Side-chain changes in a minibinder against an Agenet domain

A phenylalanine in a loop, just after two glutamines and a glycine, is the most distinctive residue of the site examined here. The target is an Agenet domain-containing protein from Salicaceae, and the site also includes aromatic strand residues and a loop rich in glutamate. All structures and binding outcomes below are computed, and none is measured.

Target sequence: MEFHKGEKVEVCSKQQGFLGSYYAATVVKKLDTDSYAVQYENLVEEEDMSKLLIERVSADEVRPVPPRIKFGSGFSMFDKVDVFDNDGWWVGKVTGRRGSLYFVYFDTTGEEIAYHVSKLRIHLDWVNDSWVSSKRMVS

Starting binder, 69 residues: PRRPSSSEVRVVFRLLREFRRRAPGAEVDVRADGDDLVFTFDDDDSRELFRELVDELGLRDEEIVLRRR

Predicted structure:
Amino acid sequence: MEFHKGEKVEVCSKQQGFLGSYYAATVVKKLDTDSYAVQYENLVEEEDMSKLLIERVSADEVRPVPPRIKFGSGFSMFDKVDVFDNDGWWVGKVTGRRGSLYFVYFDTTGEEIAYHVSKLRIHLDWVNDSWVSSKRMVS
Amino acid sequence: PRRPSSSEVRVVFRLLREFRRRAPGAEVDVRADGDDLVFTFDDDDSRELFRELVDELGLRDEEIVLRRR
């Protein structure tokens, strides 16, 4: 799959556990068959925090923005979710709920933190140009 | 290990970006441990390159620890 100038994408982090898994960005241009220049939506330049970071990324680190999937009753126990925090999406698992707050457990740090439902989305993997839900498990 | 602050995320992101540009495919693991950011490498050449990057970017080394696996 090829992305074009102006497209909204996510850059997939290779340092899961310390960095967030996905960072929202916009394609600035395709540099060659295997890389893009992207401008991040939330990460700024170290020298000038008024300027958004632009980076060369490998094409295999780029995915489309996942579709919004709405659930009438919210998230279920043990759903794999992404939480928006620290300028990126962090993968975790639902371990509790109190009203509109969901408790999310992060395997990489052992932390359990409460987030408002507006900070959560269902976790989807981008595999072979398709969205795959981790909720469906073969038992 | 602990979850990093937003400023630590930005520092690590900048360091890893520069490292990967200069050493494509080289492995590095990072974690926050106490007051330190700990970077672990599979070989000495990568660790020394990373040390040079830390110096070039003007980052204080009291909070950055480089280790060999």
């Amino acid at each position: 799959m090829e992305f074009h100038k102006g497209e909204k994408v996510e850059v997939c982090s290779k340092q899961q556990g310390f960095l967030g898994s996905y960072y929202a960005a916009t394609v600035v241009k395709k540099l060659d068959t295997d890389s893009y220049a992207v401008q991040y939506e939330n990460l700024v330049e170290e020298e000038d925090m008024s300027k958004l970071l632009i980076e060369r990324v490998s094409a295999d680190e780029v995915r489309p923005v996942p579709p919004r999937i709405k659930f009438g009753s919210g998230f279920s126990m043990f759903d794999k979710v992404d939480v928006f925090d620290n300028d990126g999406w962090w993968v975790g698992k639902v371990t509790g709920r109190r009203g509109s707050l969901y408790f999310v457990y992060f395997d990489t740090t052992g932390e359990e933190i409460a987030y408002h439902v507006s900070k959560l989305r269902i976790h989807l993997d981008w595999v072979n140009d398709s969205w795959v839900s981790s909720k469906r498990m073969v038992s | 290990p602990r979850r990093p602050s937003s400023s630590e995320v930005r520092v690590v992101f900048r360091l890893l970006r520069e490292f990967r540009r200069r050493a494509p495919g080289a492995e590095v693991d990072v974690r926050a441990d106490g007051d330190d950011l700990v970077f672990t490498f599979d070989d000495d050449d990568s660790r020394e390159l990373f040390r040079e990057l830390v110096d070039e970017l003007g980052l204080r080394d009291e909070e950055i620890v480089l280790r060999r696996r």

Each variant changes the binder and is compared with the incumbent, the best design up to that point. The starting design, which is the first incumbent, has no reliably predicted position on the target.

R2->N/R20->T removes arginines from the binder's N-terminal loop and first helix, neither of which has contacts that can be assigned. The pair is likely to be detrimental to binding relative to the incumbent, and is dropped. The variant cannot be placed reliably either, so the comparison is uncertain and has no structural explanation.

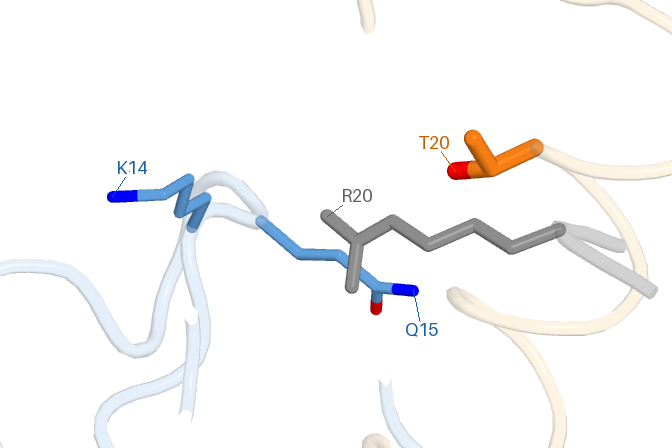
R20->T near target K14 and Q15, with the old side chain in gray, the new one in orange and target residues in blue. These views use one predicted model apiece and draw its polar contacts as dashes; the description keeps to bonds found in a majority of the models.

P1->M/V9->T changes the first residue and a valine in the first helix, again with no known contacts. Binding-wise, the variant is predicted to be greatly improved, and it becomes the incumbent. The binder now has a defined pose, with M1 against target Q16 and T9 against target F18, Y23 and L43. Threonine is about the size of valine but has a hydroxyl, which here hydrogen bonds to Y23. That may help locate the helix, although the two changes are not tested separately.

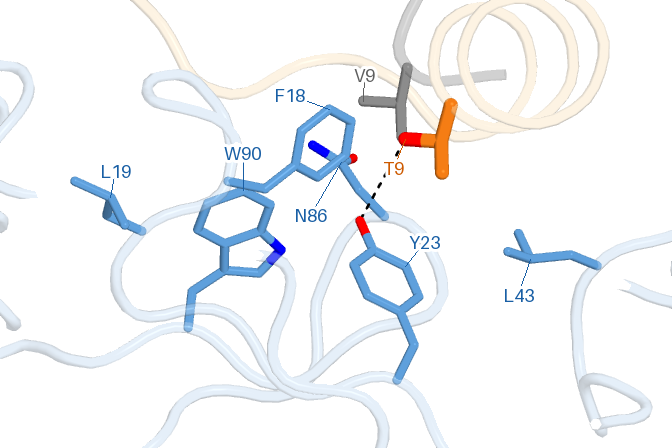
V9->T with target F18, L19, Y23, L43, N86 and W90.

R31->Y replaces an arginine in the first strand that only grazes target Q16 and G17. The calculations indicate that it favors complex formation, and it is carried forward. Y31 rests against Q16. A flat ring probably offers the glutamine a steadier surface than a flexible arginine does.

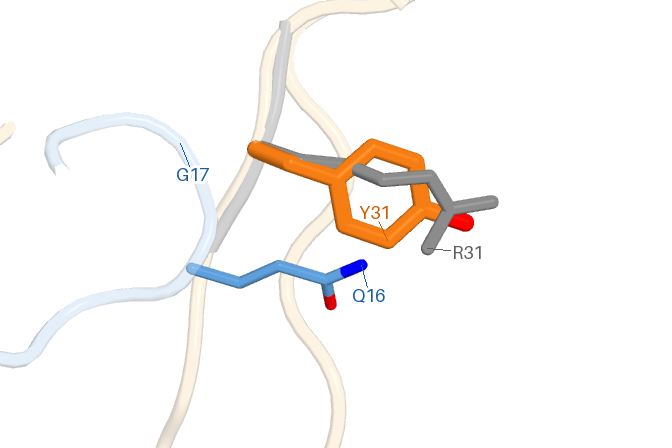
R31->Y with target Q16 and G17.

R20->W alters a helix residue that has only marginal contact with target Q15. The predicted result is a large loss of binding relative to the incumbent, which stands. The variant no longer has a dependable pose. So faint an original contact does not explain this, though the arginine may matter through its charge or its support of the binder's fold.

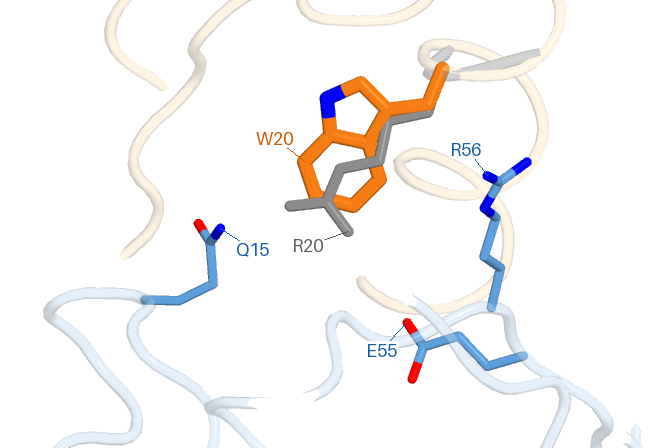
R20->W, overlaid on the incumbent's pose, with target Q15, E55 and R56.

T9->Y enlarges the side chain that sits against target F18, Y23 and L43. In the model it appears to impair binding severely, and it is discarded. Y9 keeps those neighbors and reaches target Y40, while binder R3 gains a salt bridge to target E111 and binder P4 meets target G17. However, binder F13 loses its packing against target Y40, L43 and L53. The tyrosine probably takes up room that its neighbor one helical turn away had occupied.

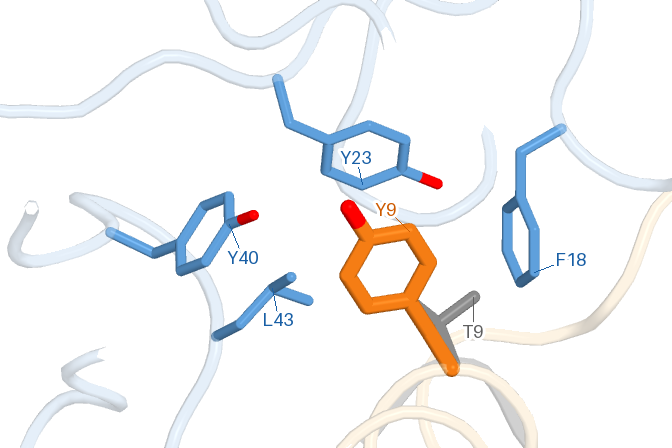
T9->Y with target F18, Y23, Y40 and L43.

R2->K/S6->F changes a loop arginine that brushes target T109 and a helix serine that lies against target D87, hydrogen bonding to it and to the backbone of N86. Together the changes lower predicted affinity sharply, so the incumbent stays. No trustworthy pose remains. The serine change is the likelier cause, since phenylalanine is bulky and its ring cannot make those hydrogen bonds, but it is not isolated.

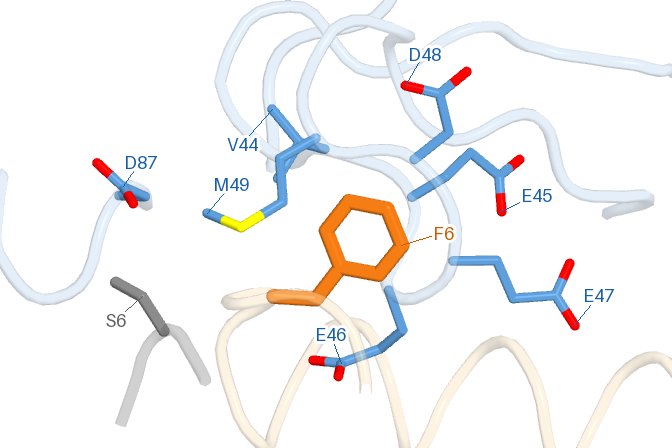
S6->F, overlaid on the incumbent's pose, with target V44 through M49 and D87.

V12->I/F13->K changes adjacent helix residues: V12 touches target F18, and F13 spreads across target F18, Y40, L43, L53 and E55. The pair is likely to be beneficial for binding, and the variant becomes the incumbent. I12 stays on F18, while K13 lies along L53 and E55 and forms a salt bridge with E55. The backbone of binder V28 gains a hydrogen bond to target Q15, although binder S6, T9 and L16 each give up some packing. Lysine plausibly suits this border between nonpolar and acidic surface because it has a hydrocarbon stem and a charged tip. The isoleucine may also contribute.

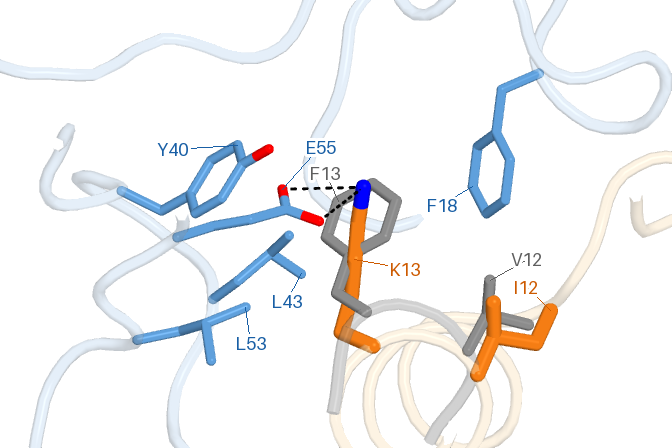
V12->I/F13->K with target F18, Y40, L43, L53 and E55.

K13->Y/Y31->R replaces the lysine paired with target E55 and the tyrosine resting on target Q16. Computed binding is heavily impaired, and neither change is kept. Y13 contacts target F18, L43, L53 and E55 without a salt bridge, and R31 again only skims Q16 and G17. Arginine has already proved the weaker choice at position 31 in the models, and the missing charge pair probably adds to the loss.

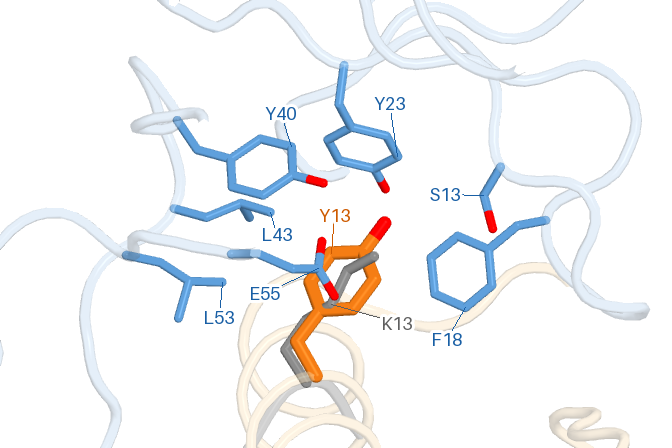
K13->Y with target S13, F18, Y23, Y40, L43, L53 and E55.

Y31->L exchanges the ring on target Q16 for a branched aliphatic side chain. The calculations indicate that this disfavors complex formation, so Y31 stays. L31 makes no lasting contact with the target. Binder M1 moves from Q16 to target T109, D29 loses its hydrogen bond to the Q16 backbone, and V30 leaves target Q15, with new contacts by binder R3 and L16 failing to compensate. Hydrophobicity alone seems insufficient, and the ring may steady the whole strand against this loop.

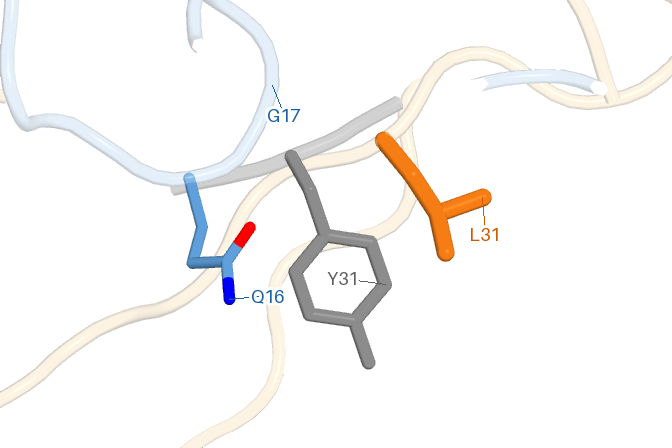
Y31->L with target Q16 and G17.

M1->T/Y31->F changes two residues that both lie against target Q16. For binding, the predicted result is rough parity with the incumbent, which is retained. F31 keeps the Q16 contact, whereas T1 only brushes target T108 and T109. Unless the effects cancel, neither the tyrosine hydroxyl nor the methionine is essential, which points to the ring as the useful part of residue 31.

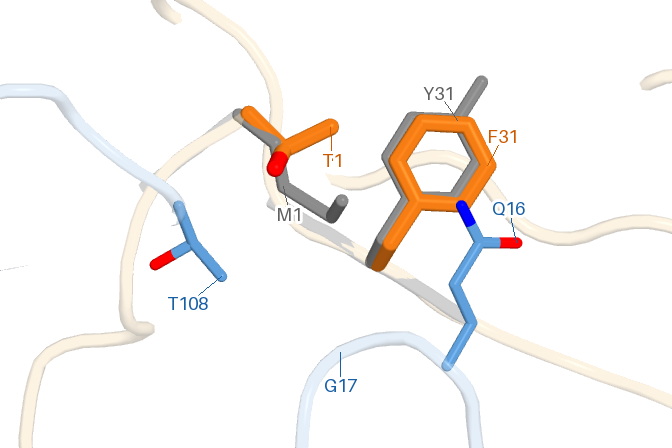
M1->T/Y31->F with target Q16, G17 and T108.

R14->Y replaces a helix arginine that packs against target E46 and E47 and forms salt bridges with both. It appears to have little effect on modelled binding and is not adopted. Y14 lies against the same glutamates and hydrogen bonds to E47. Binder R10 picks up a salt bridge with E46 and touches target M49, and binder K13 reaches target Y40. These new contacts may offset the lost charge.

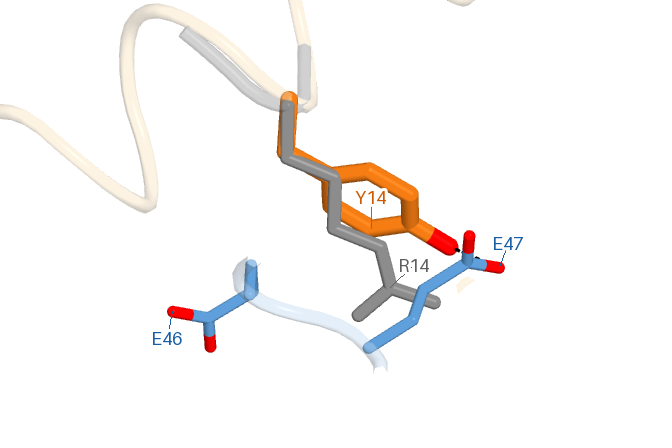
R14->Y with target E46 and E47.

D29->N neutralizes a strand aspartate that contacts target Q16 and hydrogen bonds to its backbone. The change lowers predicted affinity, and D29 is kept. N29 still touches Q16, but the hydrogen bond disappears, as does the contact between binder M1 and Q16, while binder L16 meets target Q15. Since the two side chains are nearly the same shape, the likely difference is that a carboxylate accepts a backbone hydrogen bond more strongly than an amide.

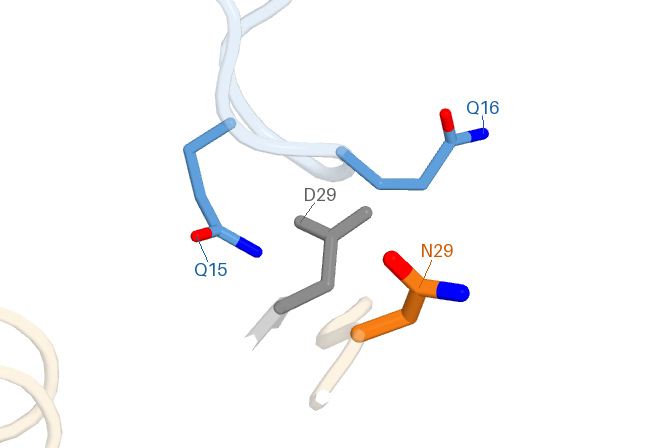
D29->N with target Q15 and Q16.

S7->A/L59->Y changes a helix serine with no persistent target contact and a loop leucine that grazes target E46. The pair is likely to be neutral for binding, and the incumbent stands. A7 and Y59 both make only glancing contact with E46, whose salt bridge passes from binder R14 to R10. Both positions seem too peripheral to matter much.

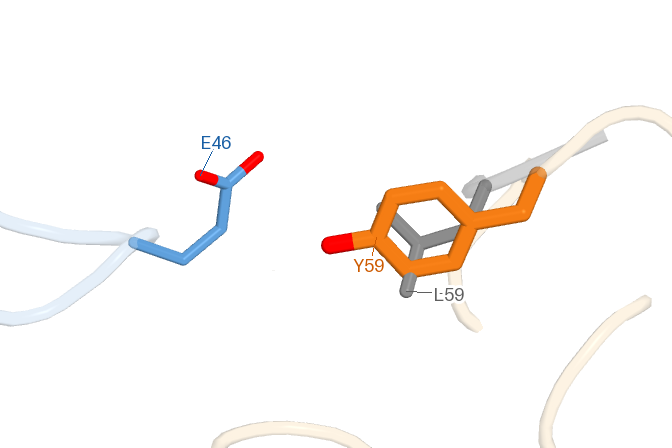
L59->Y with target E46.

T9->D/K13->Y changes the threonine on target F18 and L43 and the lysine on target L53 and E55. Binding-wise, the variant is predicted to be strongly impaired and is rejected. It has no reliable pose. A carboxylate beside nonpolar residues is probably costly, and tyrosine cannot form the salt bridge with E55. Both variants containing Y13 fare badly, but each carries another change, so its share is unknown.

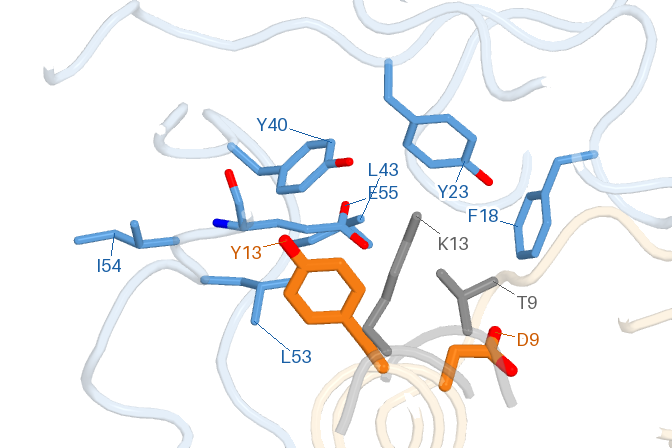
T9->D/K13->Y, overlaid on the incumbent's pose, with target F18, Y23, Y40, L43, L53, I54 and E55.

M1->Q puts a polar side chain in place of the methionine lying on target Q16. The calculations indicate that it is about neutral toward complex formation, and M1 remains. Q1 hydrogen bonds to Q16, apparently an even trade for the packing. Together with the threonine variant, this suggests a tolerant terminal position.

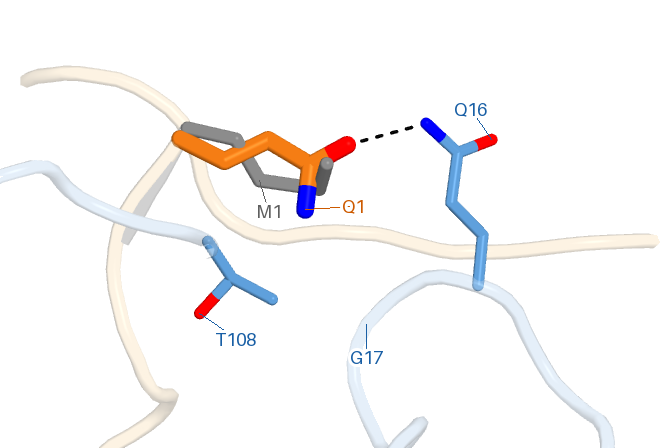
M1->Q with target Q16, G17 and T108.

R10->F/V30->L changes a helix arginine that lies against target V44 and E46, and a strand valine that touches target Q15 and shares a backbone hydrogen bond with G17. The computed result is a large loss of binding, and the incumbent is unchanged. F10 sits against target L43, V44, E45 and L53, while L30 keeps only faint contact with Q15 and Q16 and lacks the backbone bond. Binder S6, T9 and K13 gain some packing, but M1 leaves target Q16, R14 stops packing against E46, and S6 loses its bond to N86. The interface seems to shift at several anchoring points, and either change could be responsible.

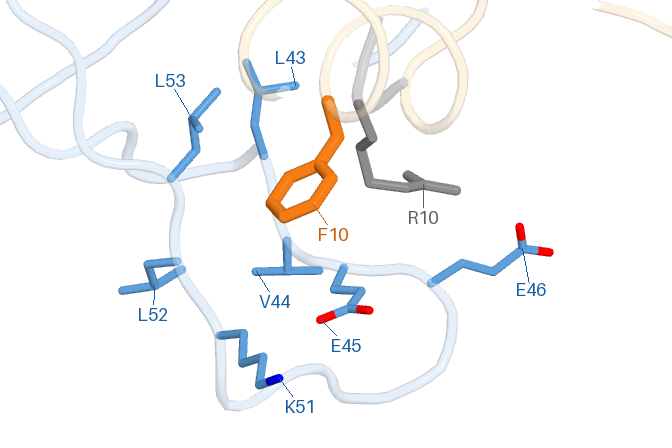
R10->F with target L43, V44, E45, E46, K51, L52 and L53.

R14->F/D29->S replaces the arginine paired with target E46 and E47 and the aspartate bonded to the backbone of target Q16. The pair appears to impair modelled binding and is set aside. F14 and S29 keep their packing partners but lose the salt bridges and the hydrogen bond. Binder M1, V30 and Y31 also lose packing on target Q15 or Q16, despite added contacts at binder R3, S6 and R10. The earlier single changes make position 29 the stronger suspect, although phenylalanine also lacks the hydroxyl that lets Y14 bond to E47.

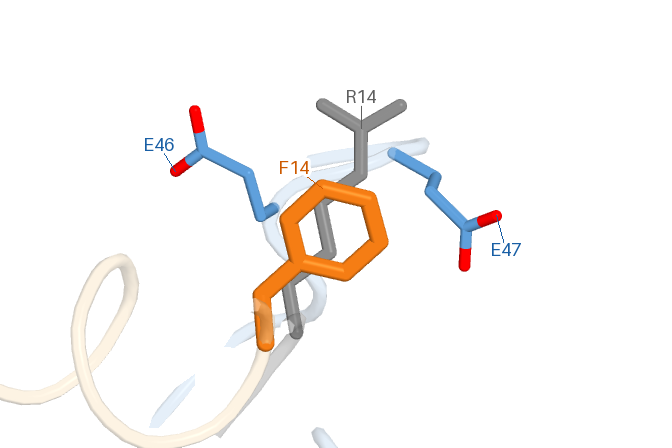
R14->F with target E46 and E47.

The best design overall carries P1->M/V9->T/V12->I/F13->K/R31->Y. It is predicted to bind far better than the starting design, and its interface is modelled with confidence.

Final binder: MRRPSSSETRVIKRLLREFRRRAPGAEVDVYADGDDLVFTFDDDDSRELFRELVDELGLRDEEIVLRRR

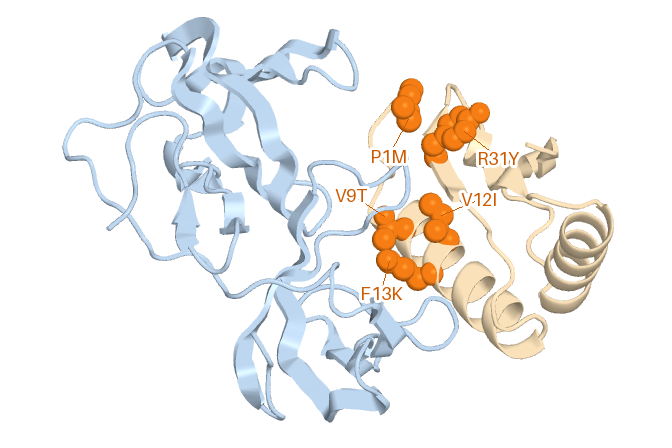
The whole final complex, with the target in pale blue, the binder in pale orange and side chains that differ from the start as orange spheres.

The predictions favor a helix that covers the target's nonpolar patch with modest side chains and meets the surrounding acids with basic ones. Binder T9 lies on target F18 and L43, with I12 also on F18, and K13 reaches across L53 to E55. Binder R10, R14 and R17 face the acidic loop around target E46 and E47, where tyrosine is an acceptable alternative at position 14. Near the N-terminus, binder S6 supplies a small hydrogen-bonding side chain to target N86 and D87. Binder R3 and P4, which no variant changes, pack against target W90, and R3 also pairs with target D85.

Along target Q15 to G17, the predictions favor a binder strand that keeps its backbone hydrogen bonds, with aspartate at 29, valine at 30 and an aromatic ring at 31. Positions 1, 7 and 59 tolerate the changes tried. The models argue against tyrosine at 9, tryptophan at 20, asparagine at 29, and leucine or arginine at 31. On the weaker evidence of paired changes, they also disfavor aromatic residues at 6, 10 and 13, aspartate at 9, serine at 29 and leucine at 30.